Mutations in a minibinder against CheX

The target is the chemotaxis protein CheX from a Deltaproteobacteria bacterium.

Target sequence: MIDEIEKKAIAVIAQVFETMFFTPVAVQQGESEDLYSPIKSFSAFLRGEIGFEGKHCGTLILSVPVELAKTMASNFMGLEEESASDSQAVDMVNELCNMICGNLFSQLDKKTVWNLTIPQTREVSGQAMDAGNGDQAMSVRFNAEGYPVQLQIQFTPAA

Starting binder, the first template: MRELSEDEEAERLQEAVEQRLSRYEVSDEDRDEREFFVAALFLIIELLANVDDEEERRELYKMLRDLMKEFRKKFRKKR

Structure prediction before any mutation:
Amino acid sequence: MIDEIEKKAIAVIAQVFETMFFTPVAVQQGESEDLYSPIKSFSAFLRGEIGFEGKHCGTLILSVPVELAKTMASNFMGLEEESASDSQAVDMVNELCNMICGNLFSQLDKKTVWNLTIPQTREVSGQAMDAGNGDQAMSVRFNAEGYPVQLQIQFTPAA
Amino acid sequence: MRELSEDEEAERLQEAVEQRLSRYEVSDEDRDEREFFVAALFLIIELLANVDDEEERRELYKMLRDLMKEFRKKFRKKR
């Protein structure tokens, strides 16, 4: 059920951001009016994609601002603030895709062996974050202390 | 088991912090200062487990991030 998967995905991404980056996130509802952490505008995003195969097949897509990805990479690697390279930021988003996808589907069905592809991440413009018009897709937007983050999951029909 | 889930979340945060700290060398010369940072970090985590206010939670997470940043400046990473 897509609604159950959506609820678990929200919980997983929140856990990953809190435990890996010590950053709380909130689901963005309509125009976010978080007075303490209002959403900022960004022109460039990293879009990470990872495929999954098991009882369900599809693609998980994570979009984060380049600035946030660099901050997360620097913190995760123990570098100076915002000193991560573009390639290190890409590696960070790939790792996030692995962590979120792996945790999500292992929680959905512990008895299923889930096969994940090697994640791939590319830079996109900020306006490419509008997402998911298919019935076999879900999309959730988050506010990570002012950074817009988007998670999408697209399911493919079983063969 | 709602109570276990809340305790599990706090425990996960403590484990994540411990794993981050394990990346740094432990030397006898720095032991007291390192233990001070560790105690401060775990105090913040305990406060997070007991705070309901979202603004206070955000402030505590910021303190945690800032203290981890100071830790990184003072201690040497393992090779």
């Amino acid at each position: 059920m897509i609604d159950e998967i959506e609820k678990k995905a929200i919980a997983v991404i929140a856990q990953v951001f809190e435990t890996m980056f010590f950053t709380p996130v909130a689901v963005q509802q309509g125009e976010s009016e978080d007075l303490y952490s209002p959403i900022k505008s960004f022109s460039a995003f990293l879009r990470g994609e990872i495929g999954f195969e098991g009882k369900h097949c599809g693609t998980l897509i994570l979009s984060v601002p380049v600035e946030l990805a660099k901050t997360m990479a620097s913190n995760f690697m123990g570098l100076e603030e915002e000193s991560a390279s573009d390639s290190q930021a890409v590696d960070m988003v790939n790792e996030l895709c692995n962590m979120i996808c792996g945790n999500l589907f292992s929680q959905l069905d512990k008895k299923t062996v889930w096969n994940l592809t090697i994640p791939q991440t590319r830079e996109v413009s900020g306006q490419a974050m509008d997402a998911g018009n298919g019935d076999q897709a879900m999309s959730v937007r988050f506010n990570a202390e002012g950074y817009p983050v988007q998670l999408q999951i697209q399911f493919t029909p079983a063969a | 088991m709602r109570e276990l889930s809340e305790d599990e979340e706090a425990e996960r945060l403590q484990e994540a912090v411990e794993q981050r700290l394990s990346r740094y060398e432990v030397s006898d010369e720095d032991r007291d200062e390192r233990e001070f940072f560790v105690a401060a970090l775990f105090l913040i985590i305990e406060l997070l487990a007991n705070v309901d206010d979202e603004e206070e939670r955000r402030e505590l997470y910021k303190m945690l991030r800032d203290l981890m940043k100071e830790f990184r400046k003072k201690f040497r990473k393992k090779r």

All structures and binding effects described here are computed, and none has been measured.

The first design makes Y61->D in binder helix 3, where tyrosine rests against target E18, F22 and P24. Relative to the template, the mutation greatly weakens the predicted association. No reliable bound arrangement emerges, probably because aspartate removes the ring and brings negative charge near target E18.

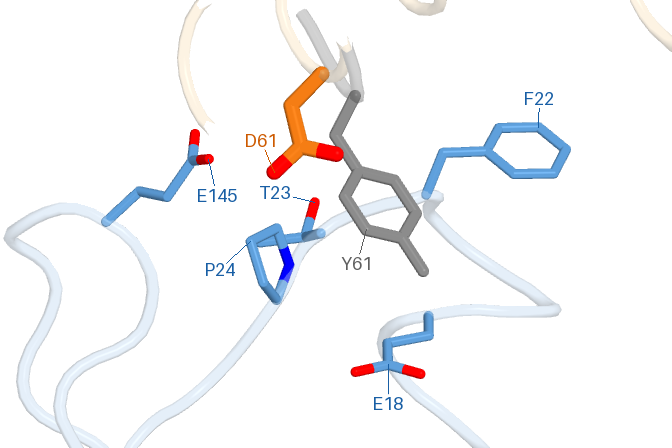
Y61->D overlaid on the template's pose near target E18, F22 and P24, with the old side chain gray, the new one orange and target residues blue. Only one of the repeated predictions is pictured each time, with dashes for its possible hydrogen bonds; the text counts only contacts that most of the models share.

R20->Y replaces a helix 1 arginine that hydrogen-bonds to the backbone of target M20 and N75 and touches F76. In its presence, predicted binding appears diminished. The binder's placement becomes uncertain, suggesting that a rigid tyrosine cannot reproduce arginine's backbone bonds.

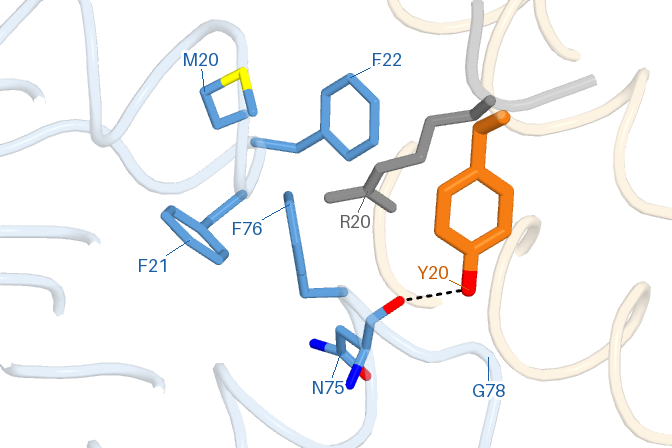
R20->Y beside target M20, N75 and F76.

R2->S changes a binder loop residue with no lasting target contact. When it is introduced, the modelled complex is essentially no different. Serine finds no steady partner either, and the template keeps R2.

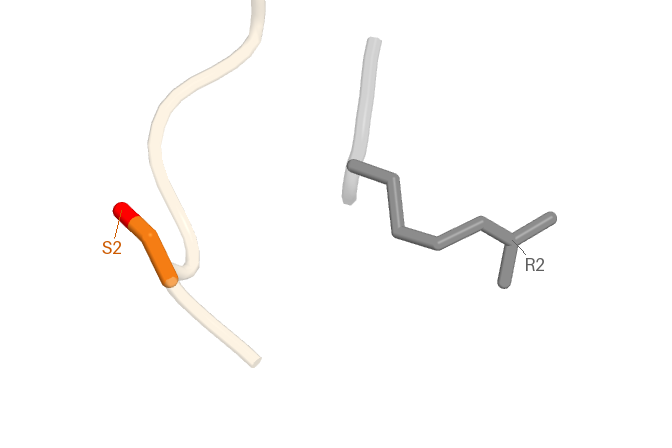
R2->S, with the old binder overlaid on the new pose and no target residue close enough to draw.

R12->Y alters a helix 1 residue that lies against target Q15 and hydrogen-bonds to it. The variant is predicted to bind less strongly. It has no well-defined docking position, perhaps because the ring lacks arginine's flexible polar reach.

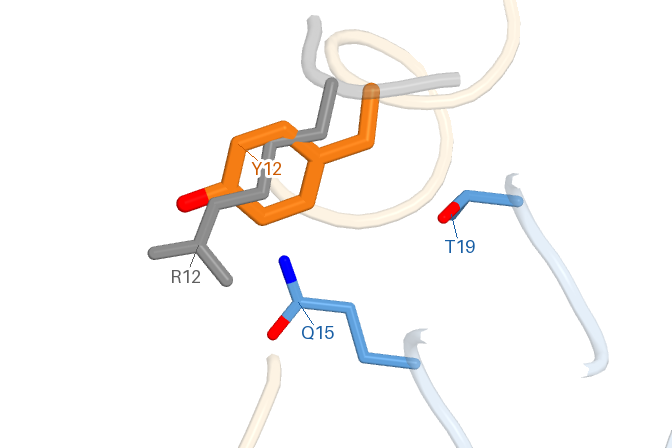
R12->Y beside target Q15 and T19.

Y61->F removes the hydroxyl from the binder ring that meets target E18, F22 and P24. Relative to the template, it greatly strengthens the predicted association. Phenylalanine keeps those contacts, while binder K69 gains contact with target E81 and binder R20 loses its bond to the target N75 backbone. The site may prefer a ring with no hydroxyl to strip of water, though the contacts do not explain the size of the gain. This design becomes the template.

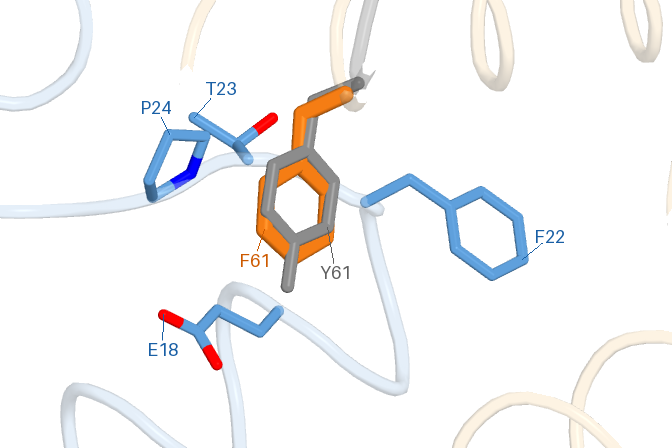
Y61->F beside target E18, F22 and P24.

R65->L replaces a helix 3 arginine that both leans on target F22 and hydrogen-bonds to its backbone. With leucine present, computed binding appears sharply diminished. No dependable pose remains, which suggests that hydrophobic contact cannot substitute for arginine's polar end.

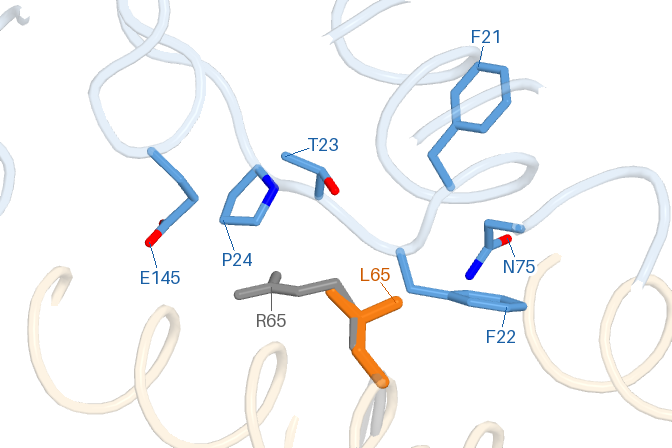
R65->L overlaid on the template's pose near target F22 and E145.

A16->T enlarges a helix 1 residue that touches target T19. When it is introduced, the modelled complex is tighter. Threonine hydrogen-bonds to the target T19 backbone and reaches M20 and F22, so its hydroxyl and methyl probably both help. Binder R12 shifts from target Q15 to T19, binder E3 and L4 meet target A11 and Q15 respectively, and binder K69 leaves target E81. The template now carries F61 and T16.

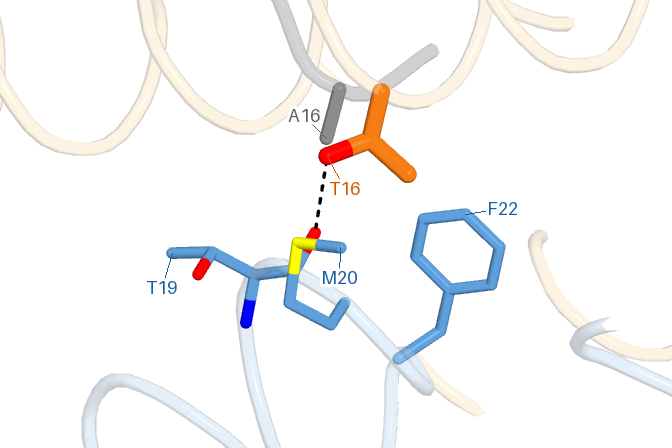
A16->T beside target T19, M20 and F22.

Y24->F changes a binder loop residue that only grazes target G78. The variant is expected to bind about as strongly. Phenylalanine makes the same marginal contact, so the hydroxyl seems dispensable. The template keeps Y24.

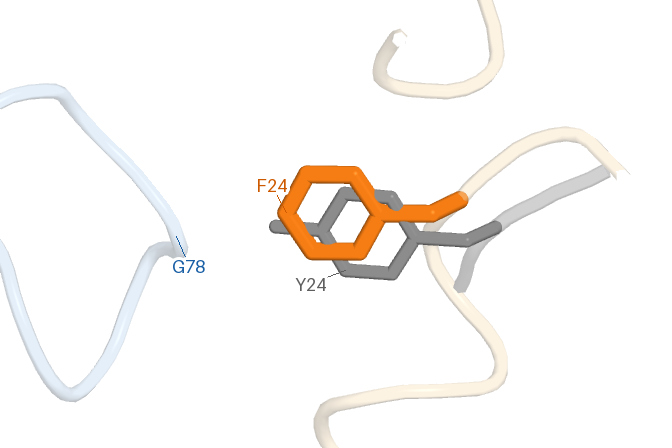
Y24->F beside target G78.

R58->A shortens a helix 3 residue that contacts target Y36 and forms a salt bridge with target E145. Relative to the template, it leaves the predicted association essentially unaltered. Alanine just brushes target P24 and E145, and binder K77 gains contact with target G78. The salt bridge may add little net stability, as is common near solvent. The mutation is not kept.

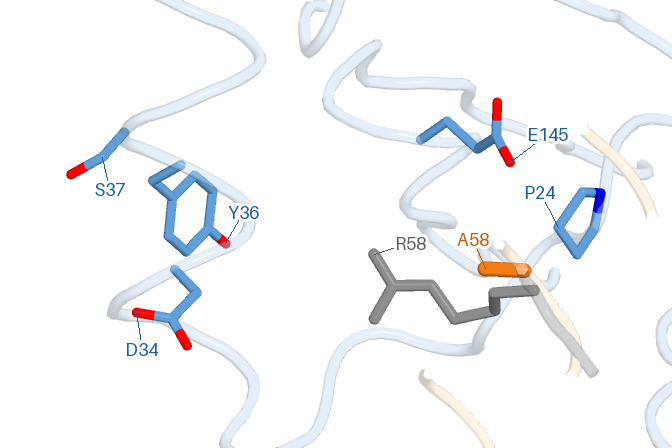
R58->A among target P24, D34, Y36 and E145.

M1->L changes the binder's first residue, which lies against target I10, A14, V25 and A26. In its presence, predicted binding appears unaffected. Leucine meets target I10 and V27, and binder K77 again reaches target G78. One hydrophobic side chain seems to serve as well as the other, and the template keeps M1.

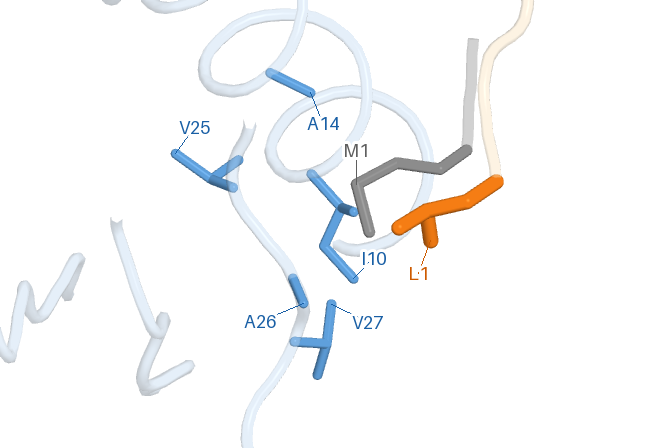
M1->L among target I10, A14, V25, A26 and V27.

L13->D replaces a helix 1 leucine seated against target T19 and F22. When it is introduced, the modelled complex is much weaker. The binder has no settled pose, probably because a carboxylate is costly to bury beside the target's aromatic ring.

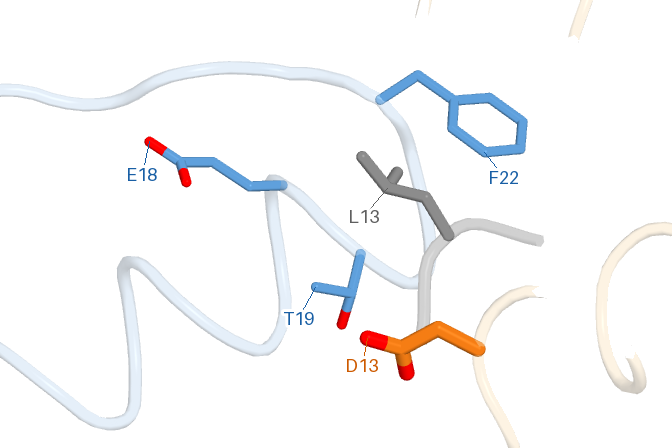
L13->D overlaid on the template's pose near target E18, T19 and F22.

L13->G removes that same side chain from target T19 and F22. The variant is predicted to bind far less strongly. Its placement is also unreliable, so unwanted charge cannot be the only way to damage this position. Hydrophobic bulk seems necessary, and glycine may also loosen the helix.

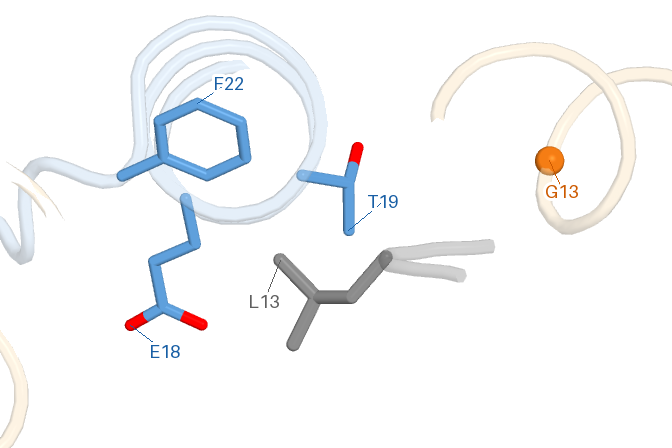
L13->G overlaid on the template's pose near target E18, T19 and F22.

R23->W replaces a helix 1 arginine that hydrogen-bonds to the backbone of target F76. Relative to the template, it makes little difference to the computed association. Tryptophan lies along target F76, M77 and G78, while binder E3 and R20 lose contact with target A11 and F76 respectively. Gains and losses plausibly cancel, and the template keeps R23.

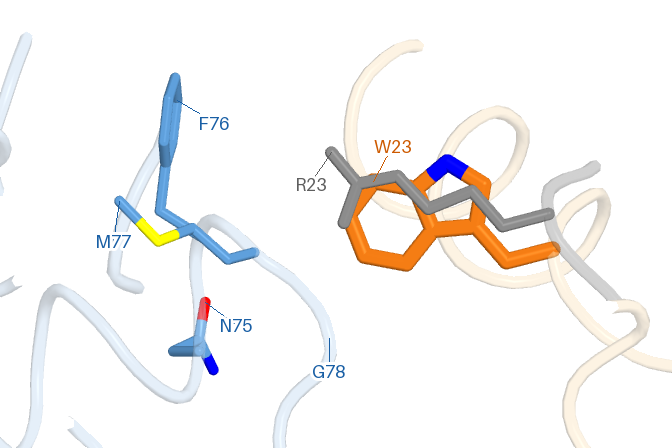
R23->W beside target F76, M77 and G78.

Y24->E puts an acid in the binder loop where tyrosine lightly touches target G78. With glutamate present, predicted binding appears diminished. It makes no steady contact, binder R58 loses target Y36 and E145, and binder R72 loses its bond to the target L79 backbone. Since phenylalanine is tolerated, the ring may help position other parts of the binder.

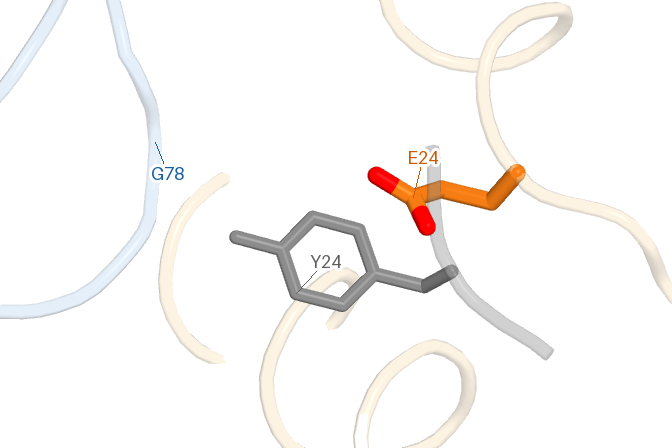
Y24->E near target G78.

L64->F enlarges a helix 3 residue that touches target F22. When it is introduced, the modelled complex is weaker. The new ring still meets target F22, but binder T16 loses target M20 and binder V17 loses target F22. The extra bulk probably pushes helix 1 out of place.

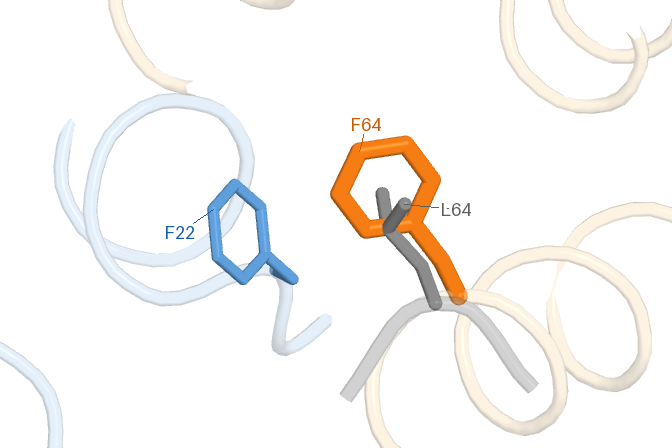
L64->F beside target F22.

R65->M revisits the binder arginine that contacts target F22 and bonds to its backbone. The variant is expected to bind much less strongly. As with leucine, no convincing pose emerges. Methionine is long and flexible, so the missing feature is probably arginine's hydrogen bonding or charge.

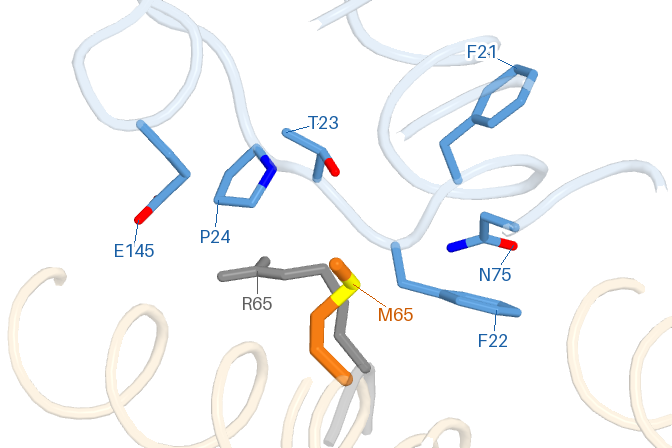
R65->M overlaid on the template's pose near target F22 and E145.

F61->R exchanges the binder ring against target E18, F22 and P24 for a positive side chain. Relative to the template, it severely weakens the predicted association. The binder cannot be placed reliably, despite the chance of pairing with target E18. Both charges fare badly here, pointing to a need for nonpolar contact.

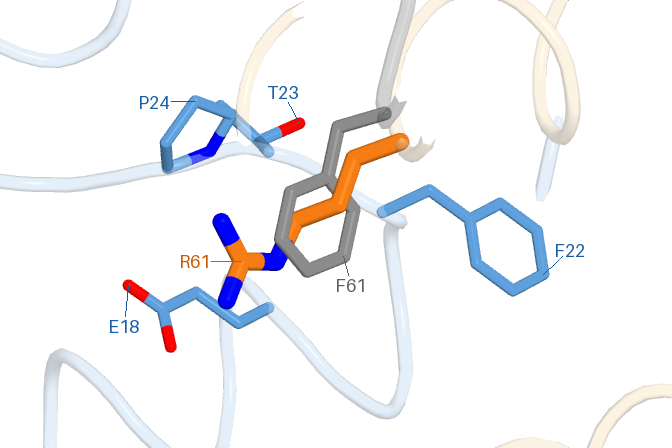
F61->R beside target E18, F22 and P24.

L13->I moves the branch point of the binder side chain that meets target T19 and F22. In its presence, predicted binding appears enhanced. Isoleucine keeps both partners, binder E9 gains contact with target E18, and binder K77 bonds to the target G78 backbone. Unlike aspartate and glycine, it preserves hydrophobic bulk, and its shape may seat the helix better. The mutation is kept.

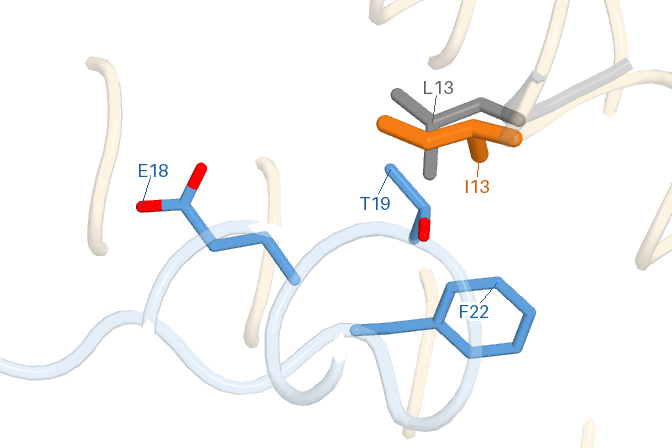
L13->I beside target E18, T19 and F22.

The best design combines L13->I, A16->T and Y61->F. It has a confidently modelled interface and is predicted to bind far better than the starting binder.

Final sequence: MRELSEDEEAERIQETVEQRLSRYEVSDEDRDEREFFVAALFLIIELLANVDDEEERRELFKMLRDLMKEFRKKFRKKR

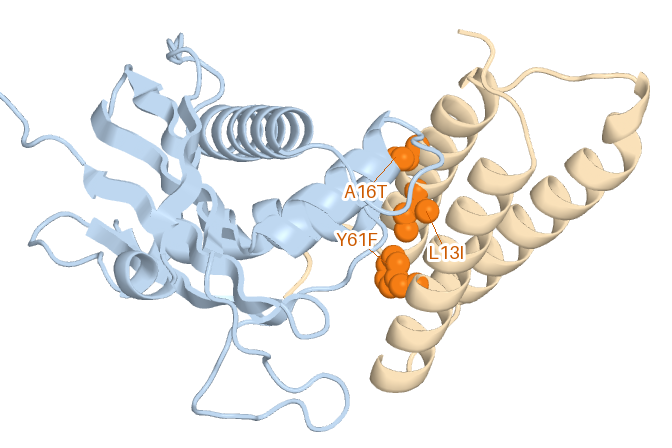
The final complex, with the target pale blue, the binder pale orange and the changed binder side chains I13, T16 and F61 as orange spheres.

The predictions favor a binder that surrounds target F22 with closely fitted hydrophobic side chains from helices 1 and 3: I13, V17, F61, L64 and M68. Among the residues tried, isoleucine does best at binder position 13, phenylalanine at 61 and leucine at 64. Threonine at 16 adds both nonpolar contact and a backbone hydrogen bond.

Around this core, the predictions favor arginine at binder positions 65 and 20, which bond to the target backbone, and at 12, along with an aromatic ring at 24. Binder positions 1, 2, 23 and 58 tolerate the substitutions tried. The changes predicted to harm binding, and so to avoid, are charge at 61, aspartate or glycine at 13, extra bulk at 64, a nonpolar residue at 65, tyrosine at 12 or 20, and glutamate at 24.